# Nanobody swaps against an Alkalibacillus RNA-binding protein

The target is an RNA-binding protein from Alkalibacillus.

Target sequence: MNEDLVKNFWHKFVQENPQLADENTPYTSWAFGSNEEQARELLDLVKSGDKTATCSLYRMYEVEDAPLPTEGEFNVITDWSGNPEAVTRTTDLDIIPFLAVPEDFAEKEGEGDKSYEYWHDAHVEFFTEELKSINEEFEDDLPVVCEQFELLYKE

Starting nanobody: EVKLVESGGGLVQPGGSLRLSCAASGFYSRLLIMGWYRQTPGKQRDLVADITLGGTTDYGDSVKGRFTISRDNTKNTVYLQMNSLKPEDTAVYYCARHGFFTYVGGVYWGQGTQVTVSS

The predicted pose of the binder on its target:
């Protein structure tokens, strides 16, 4: 069902791009954002080439007991409902304090006017809400997982 | 192990009602966004409804006014009350849990439950 959609999309990608991967190459599948509209907007930015980076709190990986992403990993990006539309590959991963995130990384996230100030203020608000949900407070030296990626395939 | 178990699907006549349930277990963190999605053969999966931990809901256009999502956070269970069912509501209905934010903790899908509205 949902895994069949993603598996079929992966099959098409590797059939058209056998130099990049095969059927047995590992991948993960996920959606950007926190709702249907945001997932659509961010996925469209990836497909247009405007978004090539994403940033998350390291703390959330600990809370979820989730594995960190790794360089070279393939990702099948879906809309909010799990419908696949893109394949990306993680090209760079840094874990750094939030206050140390460079301006050029913020620009690569592609959001708003692409300024550092817009990116910074949006993420302070976003991370504050995340941490509040686990009764923790935002601090600007919290580690963030800064991931860059390249678009390999889209429909 | 993380598990989502749907129940309540079945065969119903047009105009009828069904109530779906999805019980979640094995999660280490709170279930922030839970939802129901549906798929018919050969088509994409569509959002039916989702609900946040705080109770904010969203609905697909074709089900607004007929379906109601709710949750019981003490039981980690989400419900979908489906009223005034139509043949076009026939689909496999999936429960999903979005991780703490979708790219951290992943998206988990249930096995699906068949809903059939026969005319």
């Amino acid at each position: 069902m949902n895994e069949d959609l993603v598996k079929n999309f992966w099959h098409k990608f590797v059939q058209e791009n056998p130099q990049l991967a095969d059927e047995n190459t590992p991948y993960t599948s996920w959606a950007f954002g926190s709702n249907e509209e945001q997932a659509r907007e961010l996925l469209d930015l990836v497909k247009s080439g405007d978004k090539t980076a994403t940033c998350s709190l390291y703390r959330m990986y600990e809370v979820e007991d989730a594995p960190l992403p790794t360089e070279g990993e393939f990702n099948v990006i879906t809309d909010w409902s799990g419908n696949p539309e893109a394949v990306t590959r993680t090209t760079d991963l840094d874990i750094i304090p939030f206050l140390a995130v460079p301006e050029d990384f913020a620009e690569k996230e592609g959001e708003g006017d692409k300024s550092y100030e817009y990116w910074h203020d949006a993420h302070v608000e976003f991370f504050t809400e995340e941490l509040k949900s686990i009764n923790e407070e935002f601090e600007d030296d919290l580690p963030v997982v800064c991931e860059q990626f390249e678009l390999l395939y889209k429909e | 192990e993380v598990k989502l178990v749907e129940s309540g699907g079945g065969l119903v006549q047009p105009g009828g009602s069904l109530r779906l349930s999805c019980a979640a277990s094995g999660f280490y963190s709170r279930l922030l966004i839970m939802g129901w999605y549906r798929q018919t053969p050969g088509k994409q999966r569509d959002l039916v409804a989702d609900i946040t931990l705080g109770g904010t809901t969203d609905y697909g256009d074709s089900v607004k006014g007929r379906f109601t999502i709710s949750r019981d956070n003490t039981k980690n269970t989400v419900y979908l009350q489906m009223n005034s069912l139509k043949p076009e509501d026939t689909a496999v209905y999936y429960c999903a849990r979005h991780g703490f934010f979708t790219y951290v903790g992943g998206v988990y899908w249930g096995q699906g439950t068949q809903v059939t509205v026969s005319s």

All structures and outcomes here come from comparing computer predictions of the interface, not from measurements.

## D50P and G99E

Problem: What do D50P in the nanobody's CDR2 and G99E in its CDR3 do?

Solution: They are predicted to diminish binding greatly. Asp50 hydrogen-bonds to target Trp80, which proline's side chain cannot do, while Gly99 grazes target Glu64, which might repel a glutamate. No reliable pose emerges, and either swap could be responsible.

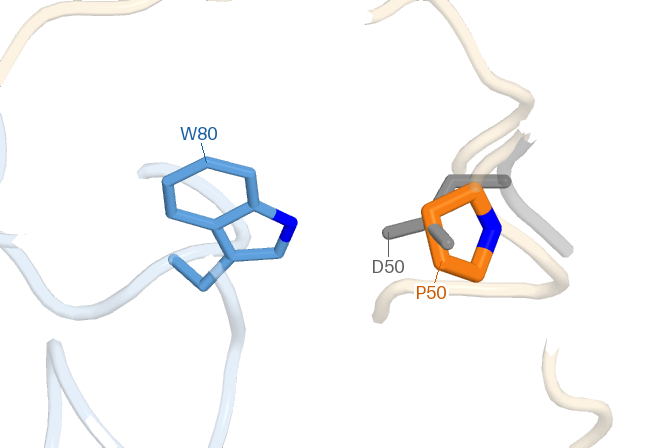
D50P overlaid on the earlier pose near target Trp80, with the old side chain gray, the new orange and target residues blue. In every panel, a dashed line is a polar contact in that particular model; the discussion ignores those that don't recur across predictions.

## H98L and F101Y

Problem: How does CDR3 respond to H98L with F101Y?

Solution: The predicted loss is large. In the incumbent (the best design so far), His98 rests against target Trp80, and Phe101 against target Ser34, Phe126 and Glu130. The variant cannot be placed with confidence, so its contacts are unknown.

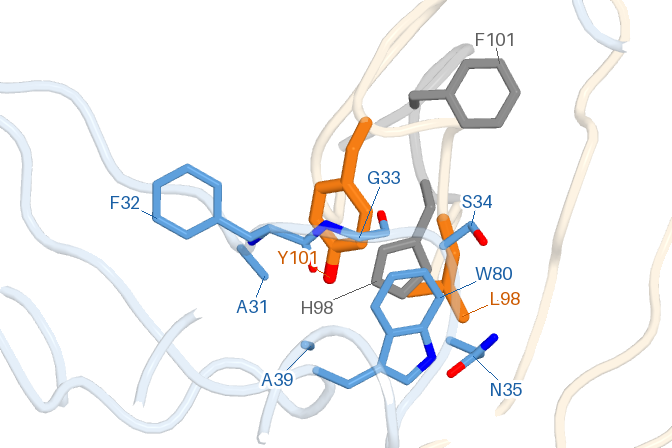
H98L and F101Y overlaid on the earlier pose, near target residues including Ser34 and Trp80.

## Y28L and S29T

Problem: What follows from Y28L and S29T in CDR1?

Solution: This design underperforms in silico. Tyr28 lies against target Asp65, and Ser29 hydrogen-bonds to target Glu64. Neither replacement keeps a steady contact, which may explain the loss.

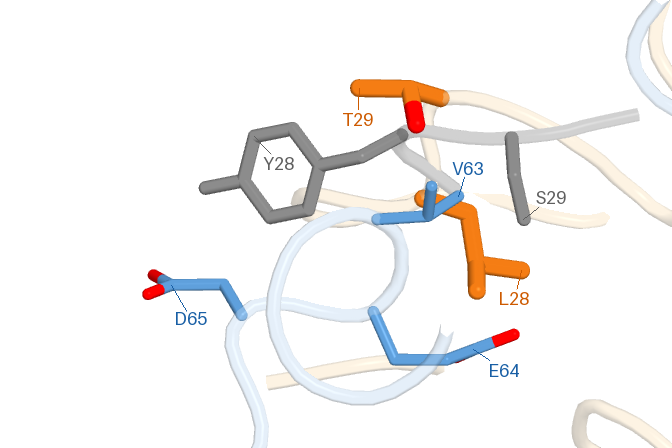
Y28L and S29T beside target Val63, Glu64 and Asp65.

## G99Y

Problem: How does G99Y fare in CDR3?

Solution: It is predicted to be highly damaging. Gly99 only brushes target Glu64, yet tyrosine leaves no dependable pose. Glutamate here also accompanied a large loss, so the loop may need glycine's small size or flexibility.

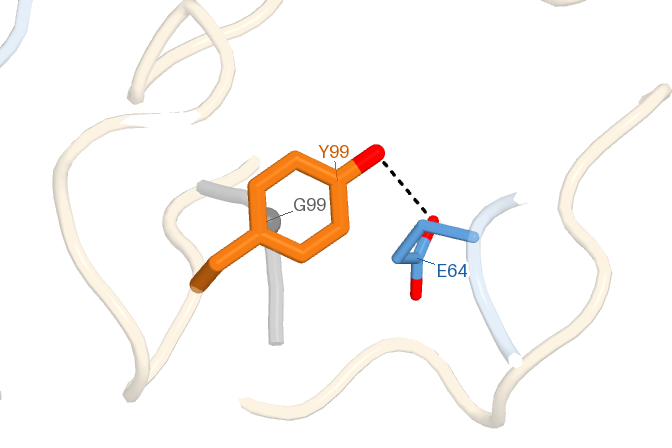
G99Y beside target Glu64.

## R97S and H98F

Problem: What happens when CDR3 takes R97S and H98F?

Solution: The nanobody is predicted to bind far more weakly. Arg97 forms a salt bridge with target Glu64, and His98 leans on target Trp80. With serine and phenylalanine the pose is uncertain, and this design cannot separate their effects.

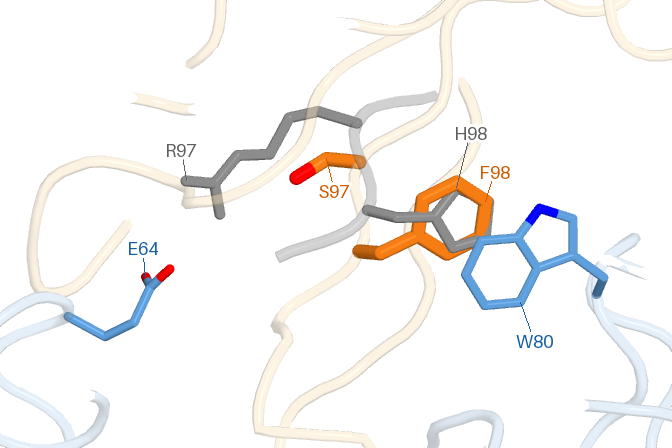
R97S and H98F with target Glu64 and Trp80.

## H98K and F100L

Problem: Where does the CDR3 pair H98K and F100L rank?

Solution: It underperforms badly in silico. His98 contacts target Trp80, while Phe100 spans target Met60, Glu64, Glu130 and Ile134, its backbone hydrogen-bonding to that Glu64. Losing both rings may cost packing, though no trustworthy pose shows how.

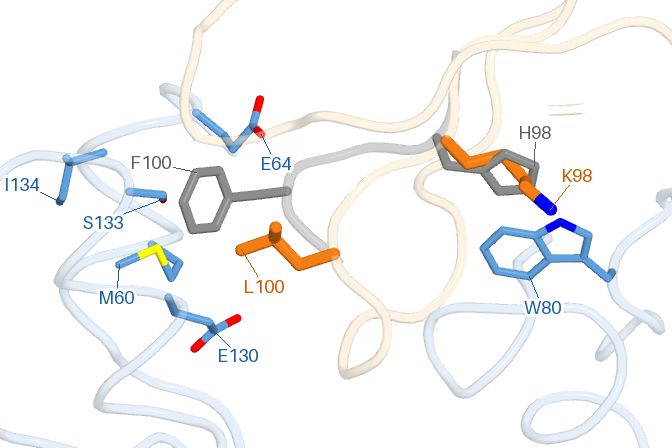
H98K and F100L overlaid on the earlier pose, near target residues including Met60, Trp80 and Glu130.

## R97S

Problem: What does R97S do alone?

Solution: It brings a large predicted loss without any help from H98F. Short, neutral serine cannot replace Arg97's salt bridge to target Glu64, and the pose becomes uncertain. That charge pair probably anchors CDR3 to the target helix.

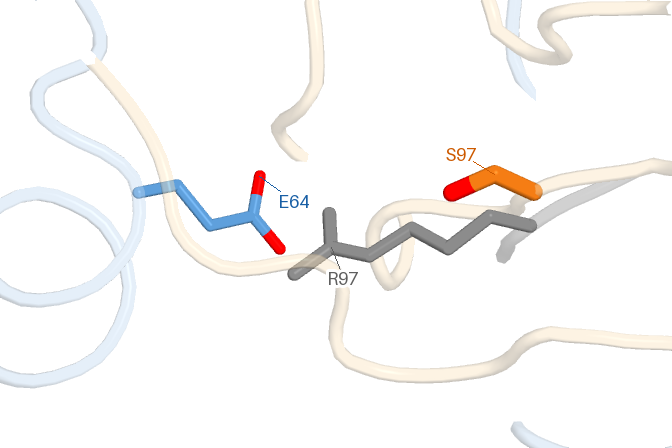
R97S beside target Glu64.

## Y28T and F101Y

Problem: How does Y28T in CDR1 combine with F101Y in CDR3?

Solution: The pair is predicted to boost binding and replaces the start as the incumbent. Thr28 gives up Tyr28's contact with target Asp65. Tyr101 stays against target Phe126 and Glu130 but trades target Ser34 for Ser56. Neither swap can be credited alone, though the result suggests that H98L drove the earlier loss alongside F101Y.

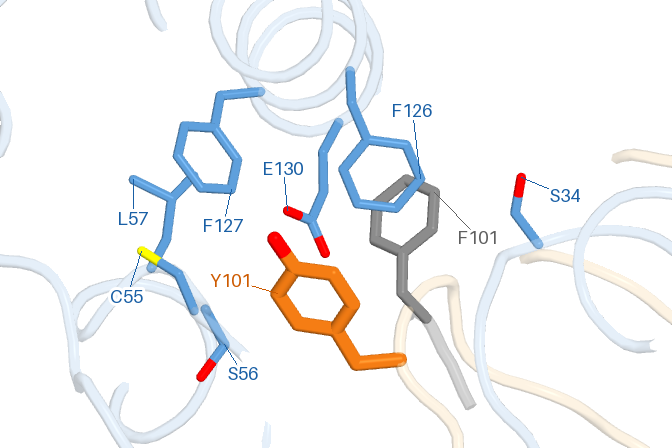
F101Y among target residues including Ser34, Ser56, Phe126 and Glu130.

## Y101N and T102S

Problem: What comes of shrinking two CDR3 side chains with Y101N and T102S?

Solution: This design outperforms the incumbent in silico, and both swaps carry forward. Of Tyr101's partners, Asn101 keeps only target Phe126, while Ser102 preserves threonine's hydrogen bond to the backbone of target Ala31. Nanobody Val104 loses target Glu64, but Phe100 gains target Ser34, Phe126 and Glu129. Smaller neighbours may let its ring settle there.

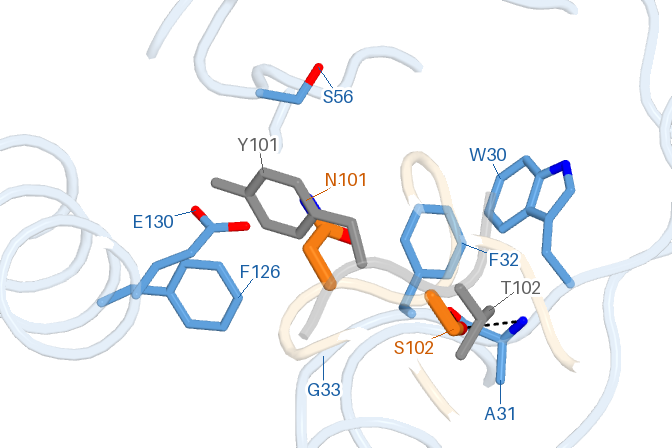
Y101N and T102S near target residues including Ala31, Ser56 and Phe126.

## R30M and S102D

Problem: What is the effect of R30M in CDR1 with S102D in CDR3?

Solution: Predicted binding falls steeply. Arg30 and Ser102 hydrogen-bond to the target backbone at Ser133 and Ala31, respectively. The variant adopts a different pose, where Met30 merely grazes target Val63 and Glu64. Asp102 forms a salt bridge with target Lys51 and backbone hydrogen bonds with target Thr54 and Cys55, but nearby target Glu109 and Glu111 may repel it.

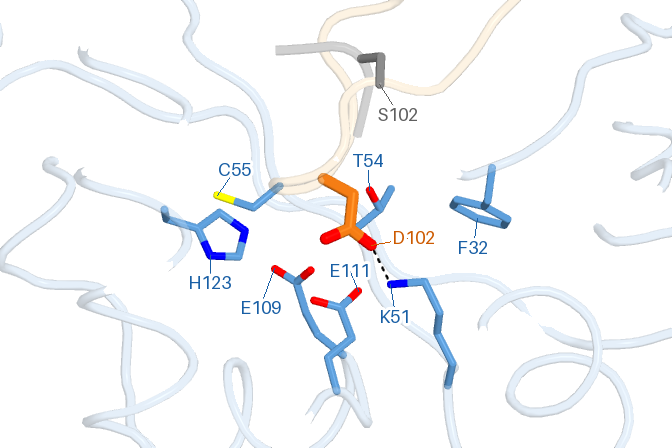
S102D near target residues including Lys51, Glu109 and Glu111, with the old binder overlaid on the new pose.

## R30N

Problem: How does CDR1 take R30N alone?

Solution: The swap is predicted to be very damaging. Arg30's bond to target Ser133 disappears, and Asn30 scarcely reaches target Val63 and Glu64. The pose shifts, separating nanobody Phe100 from target Ser34. Arginine may offer a long polar reach that both asparagine and methionine lack.

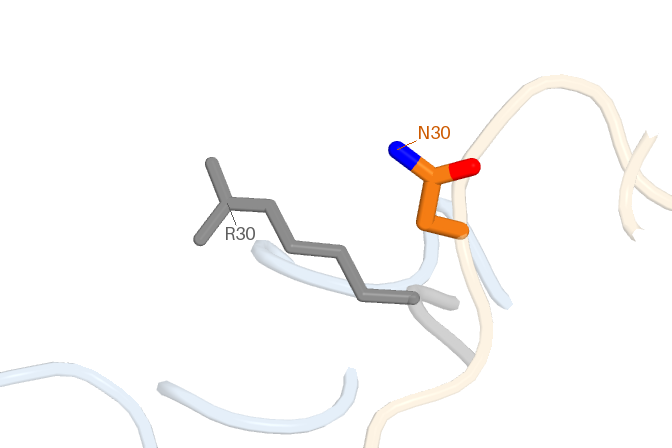
R30N, with the old binder overlaid on the new pose and no target residue close enough to draw.

## I33Q and F100Q

Problem: What do two glutamines, I33Q in CDR1 and F100Q in CDR3, change?

Solution: The design is predicted to bind more weakly. Ile33 sits against target Ser34 and Trp80, which Gln33 only skims. Gln100 retains target Glu130 but loses Ser34, Phe126 and Glu129. Nanobody Ser102 gains contact with target Trp80, apparently too little to offset the lost packing.

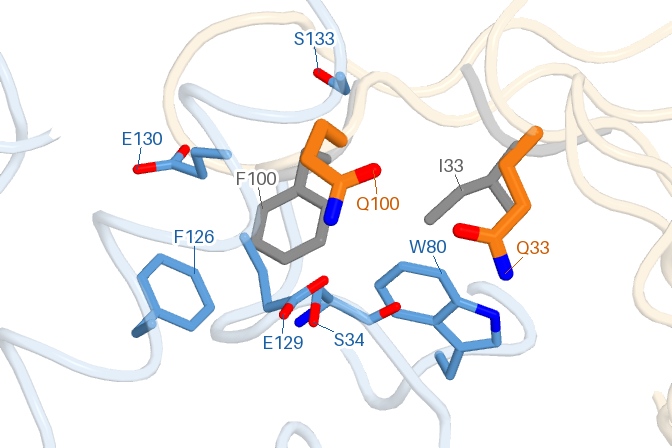
I33Q and F100Q near target residues including Ser34, Trp80 and Glu130.

## S102V

Problem: How does S102V in CDR3 compare with the incumbent?

Solution: It underperforms by a wide margin in silico. Valine touches target Trp30, Ala31 and Trp80 but lacks serine's hydroxyl for bonding to the Ala31 backbone. The pose shifts, and nanobody Arg30 and His98 also lose hydrogen bonds to the target backbone. Packing seems a poor substitute for these bonds.

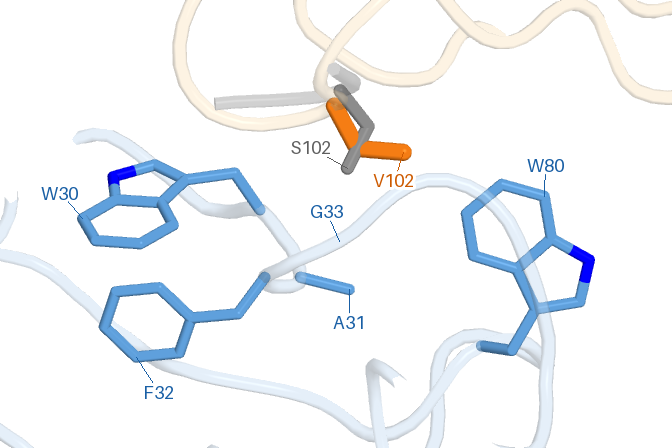
S102V near target residues including Trp30, Ala31 and Trp80.

## S102Y

Problem: What about S102Y at the same position?

Solution: A large predicted loss results. Tyr102 lies against target Phe32 instead of bonding to Ala31. Nanobody Phe100 moves from target Ser34, Phe126 and Glu129 to Met60, Val63 and Glu64. Tyrosine's hydroxyl probably sits too far out to act like that of serine or threonine.

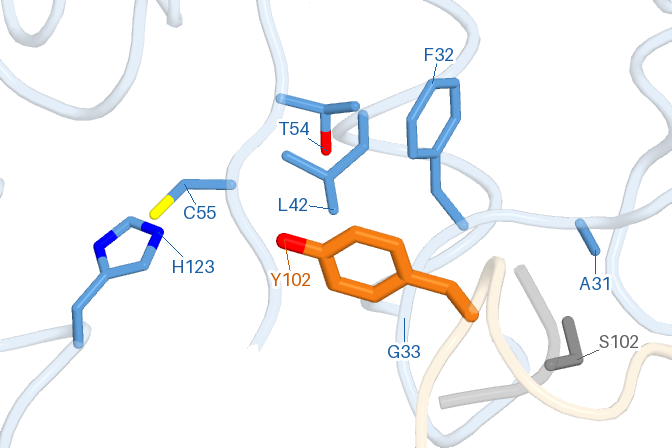
S102Y near target residues including Ala31 and Phe32.

## I33F

Problem: What does an aromatic swap, I33F, do in CDR1?

Solution: It is predicted to diminish binding sharply. Whereas Ile33 meets target Ser34 and Trp80, Phe33 meets target Ser133 in a different pose. The original site may suit a compact hydrophobic side chain, with phenylalanine too bulky and glutamine too polar.

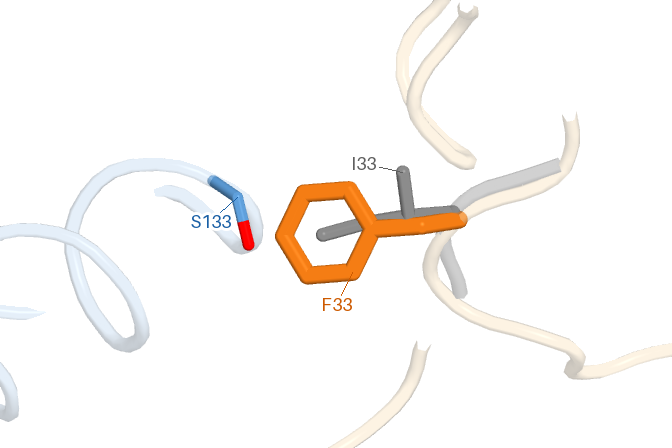
I33F near target Ser133, with the old binder overlaid on the new pose.

## Y103R

Problem: What happens when Y103R adds positive charge to CDR3?

Solution: The swap is predicted to be advantageous and joins the incumbent. Tyr103 contacts target Trp30, Thr54 and Ser56 and hydrogen-bonds to target Glu147. Arg103 lies along target Trp30 and Pro69 and forms salt bridges with target Glu73 and Glu147, so it probably suits this acidic patch better. Nanobody Asn101 also gains a hydrogen bond to target Ser56, and Val104 regains target Glu64.

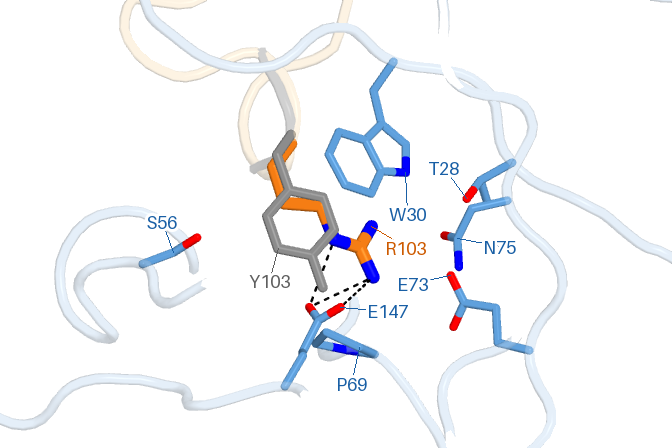
Y103R among target residues including Trp30, Pro69, Glu73 and Glu147.

## L31Q

Problem: How does L31Q fare in CDR1?

Solution: It is predicted to be tolerated, ranking about level, and the incumbent stays. Neither Leu31 nor Gln31 holds a steady target contact, which likely explains the result.

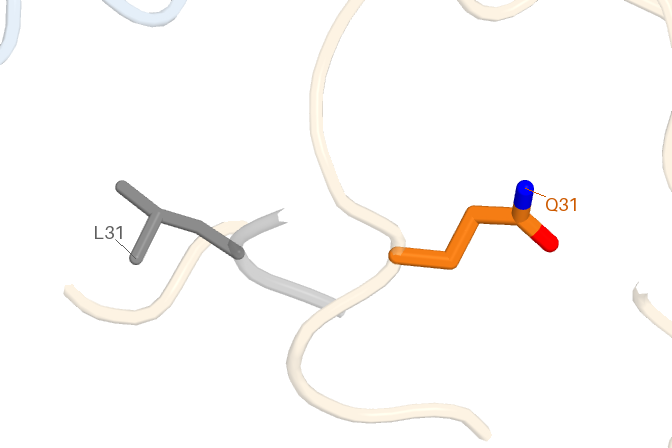
L31Q, with the old binder overlaid on the new pose and no target residue close enough to draw.

## Y28T, F101N, T102S and Y103R together

The best design carries these swaps and is predicted to bind far more tightly than the start, with a confidently modelled interface.

Final nanobody: EVKLVESGGGLVQPGGSLRLSCAASGFTSRLLIMGWYRQTPGKQRDLVADITLGGTTDYGDSVKGRFTISRDNTKNTVYLQMNSLKPEDTAVYYCARHGFNSRVGGVYWGQGTQVTVSS

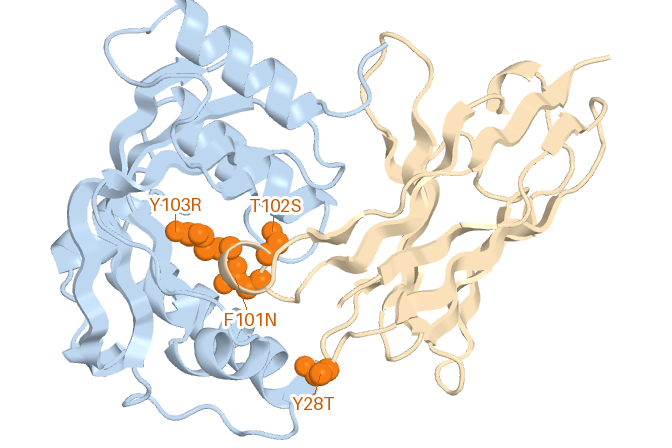
The final complex, with the target pale blue, the binder pale orange and side chains that differ from the start as orange spheres.

The predictions favor a binder that surrounds target Trp80 and answers the target's glutamates with positive charge. Nanobody Ile33, Tyr37, Asp50 and His98 meet that tryptophan through packing and hydrogen bonds. Arg97 pairs with target Glu64, and Arg103 with target Glu73 and Glu147.

Elsewhere in CDR3, they favor glycine at 99, an aromatic ring at 100, and a smaller polar residue at 101 together with a short hydroxyl side chain at 102. Val104 adds packing on target Met60 and Tyr61. In CDR1, position 31 appears permissive, while Arg30 seems worth keeping, although its bond to target Ser133 is not among the final contacts.

On these predictions, avoid removing the charge at nanobody position 97, adding bulk at 33 or 99, or placing hydrophobic or large side chains at 102. Treat aspartate at 102 and replacements of Asp50, His98 or Phe100 as risky too, though they appear only in paired swaps.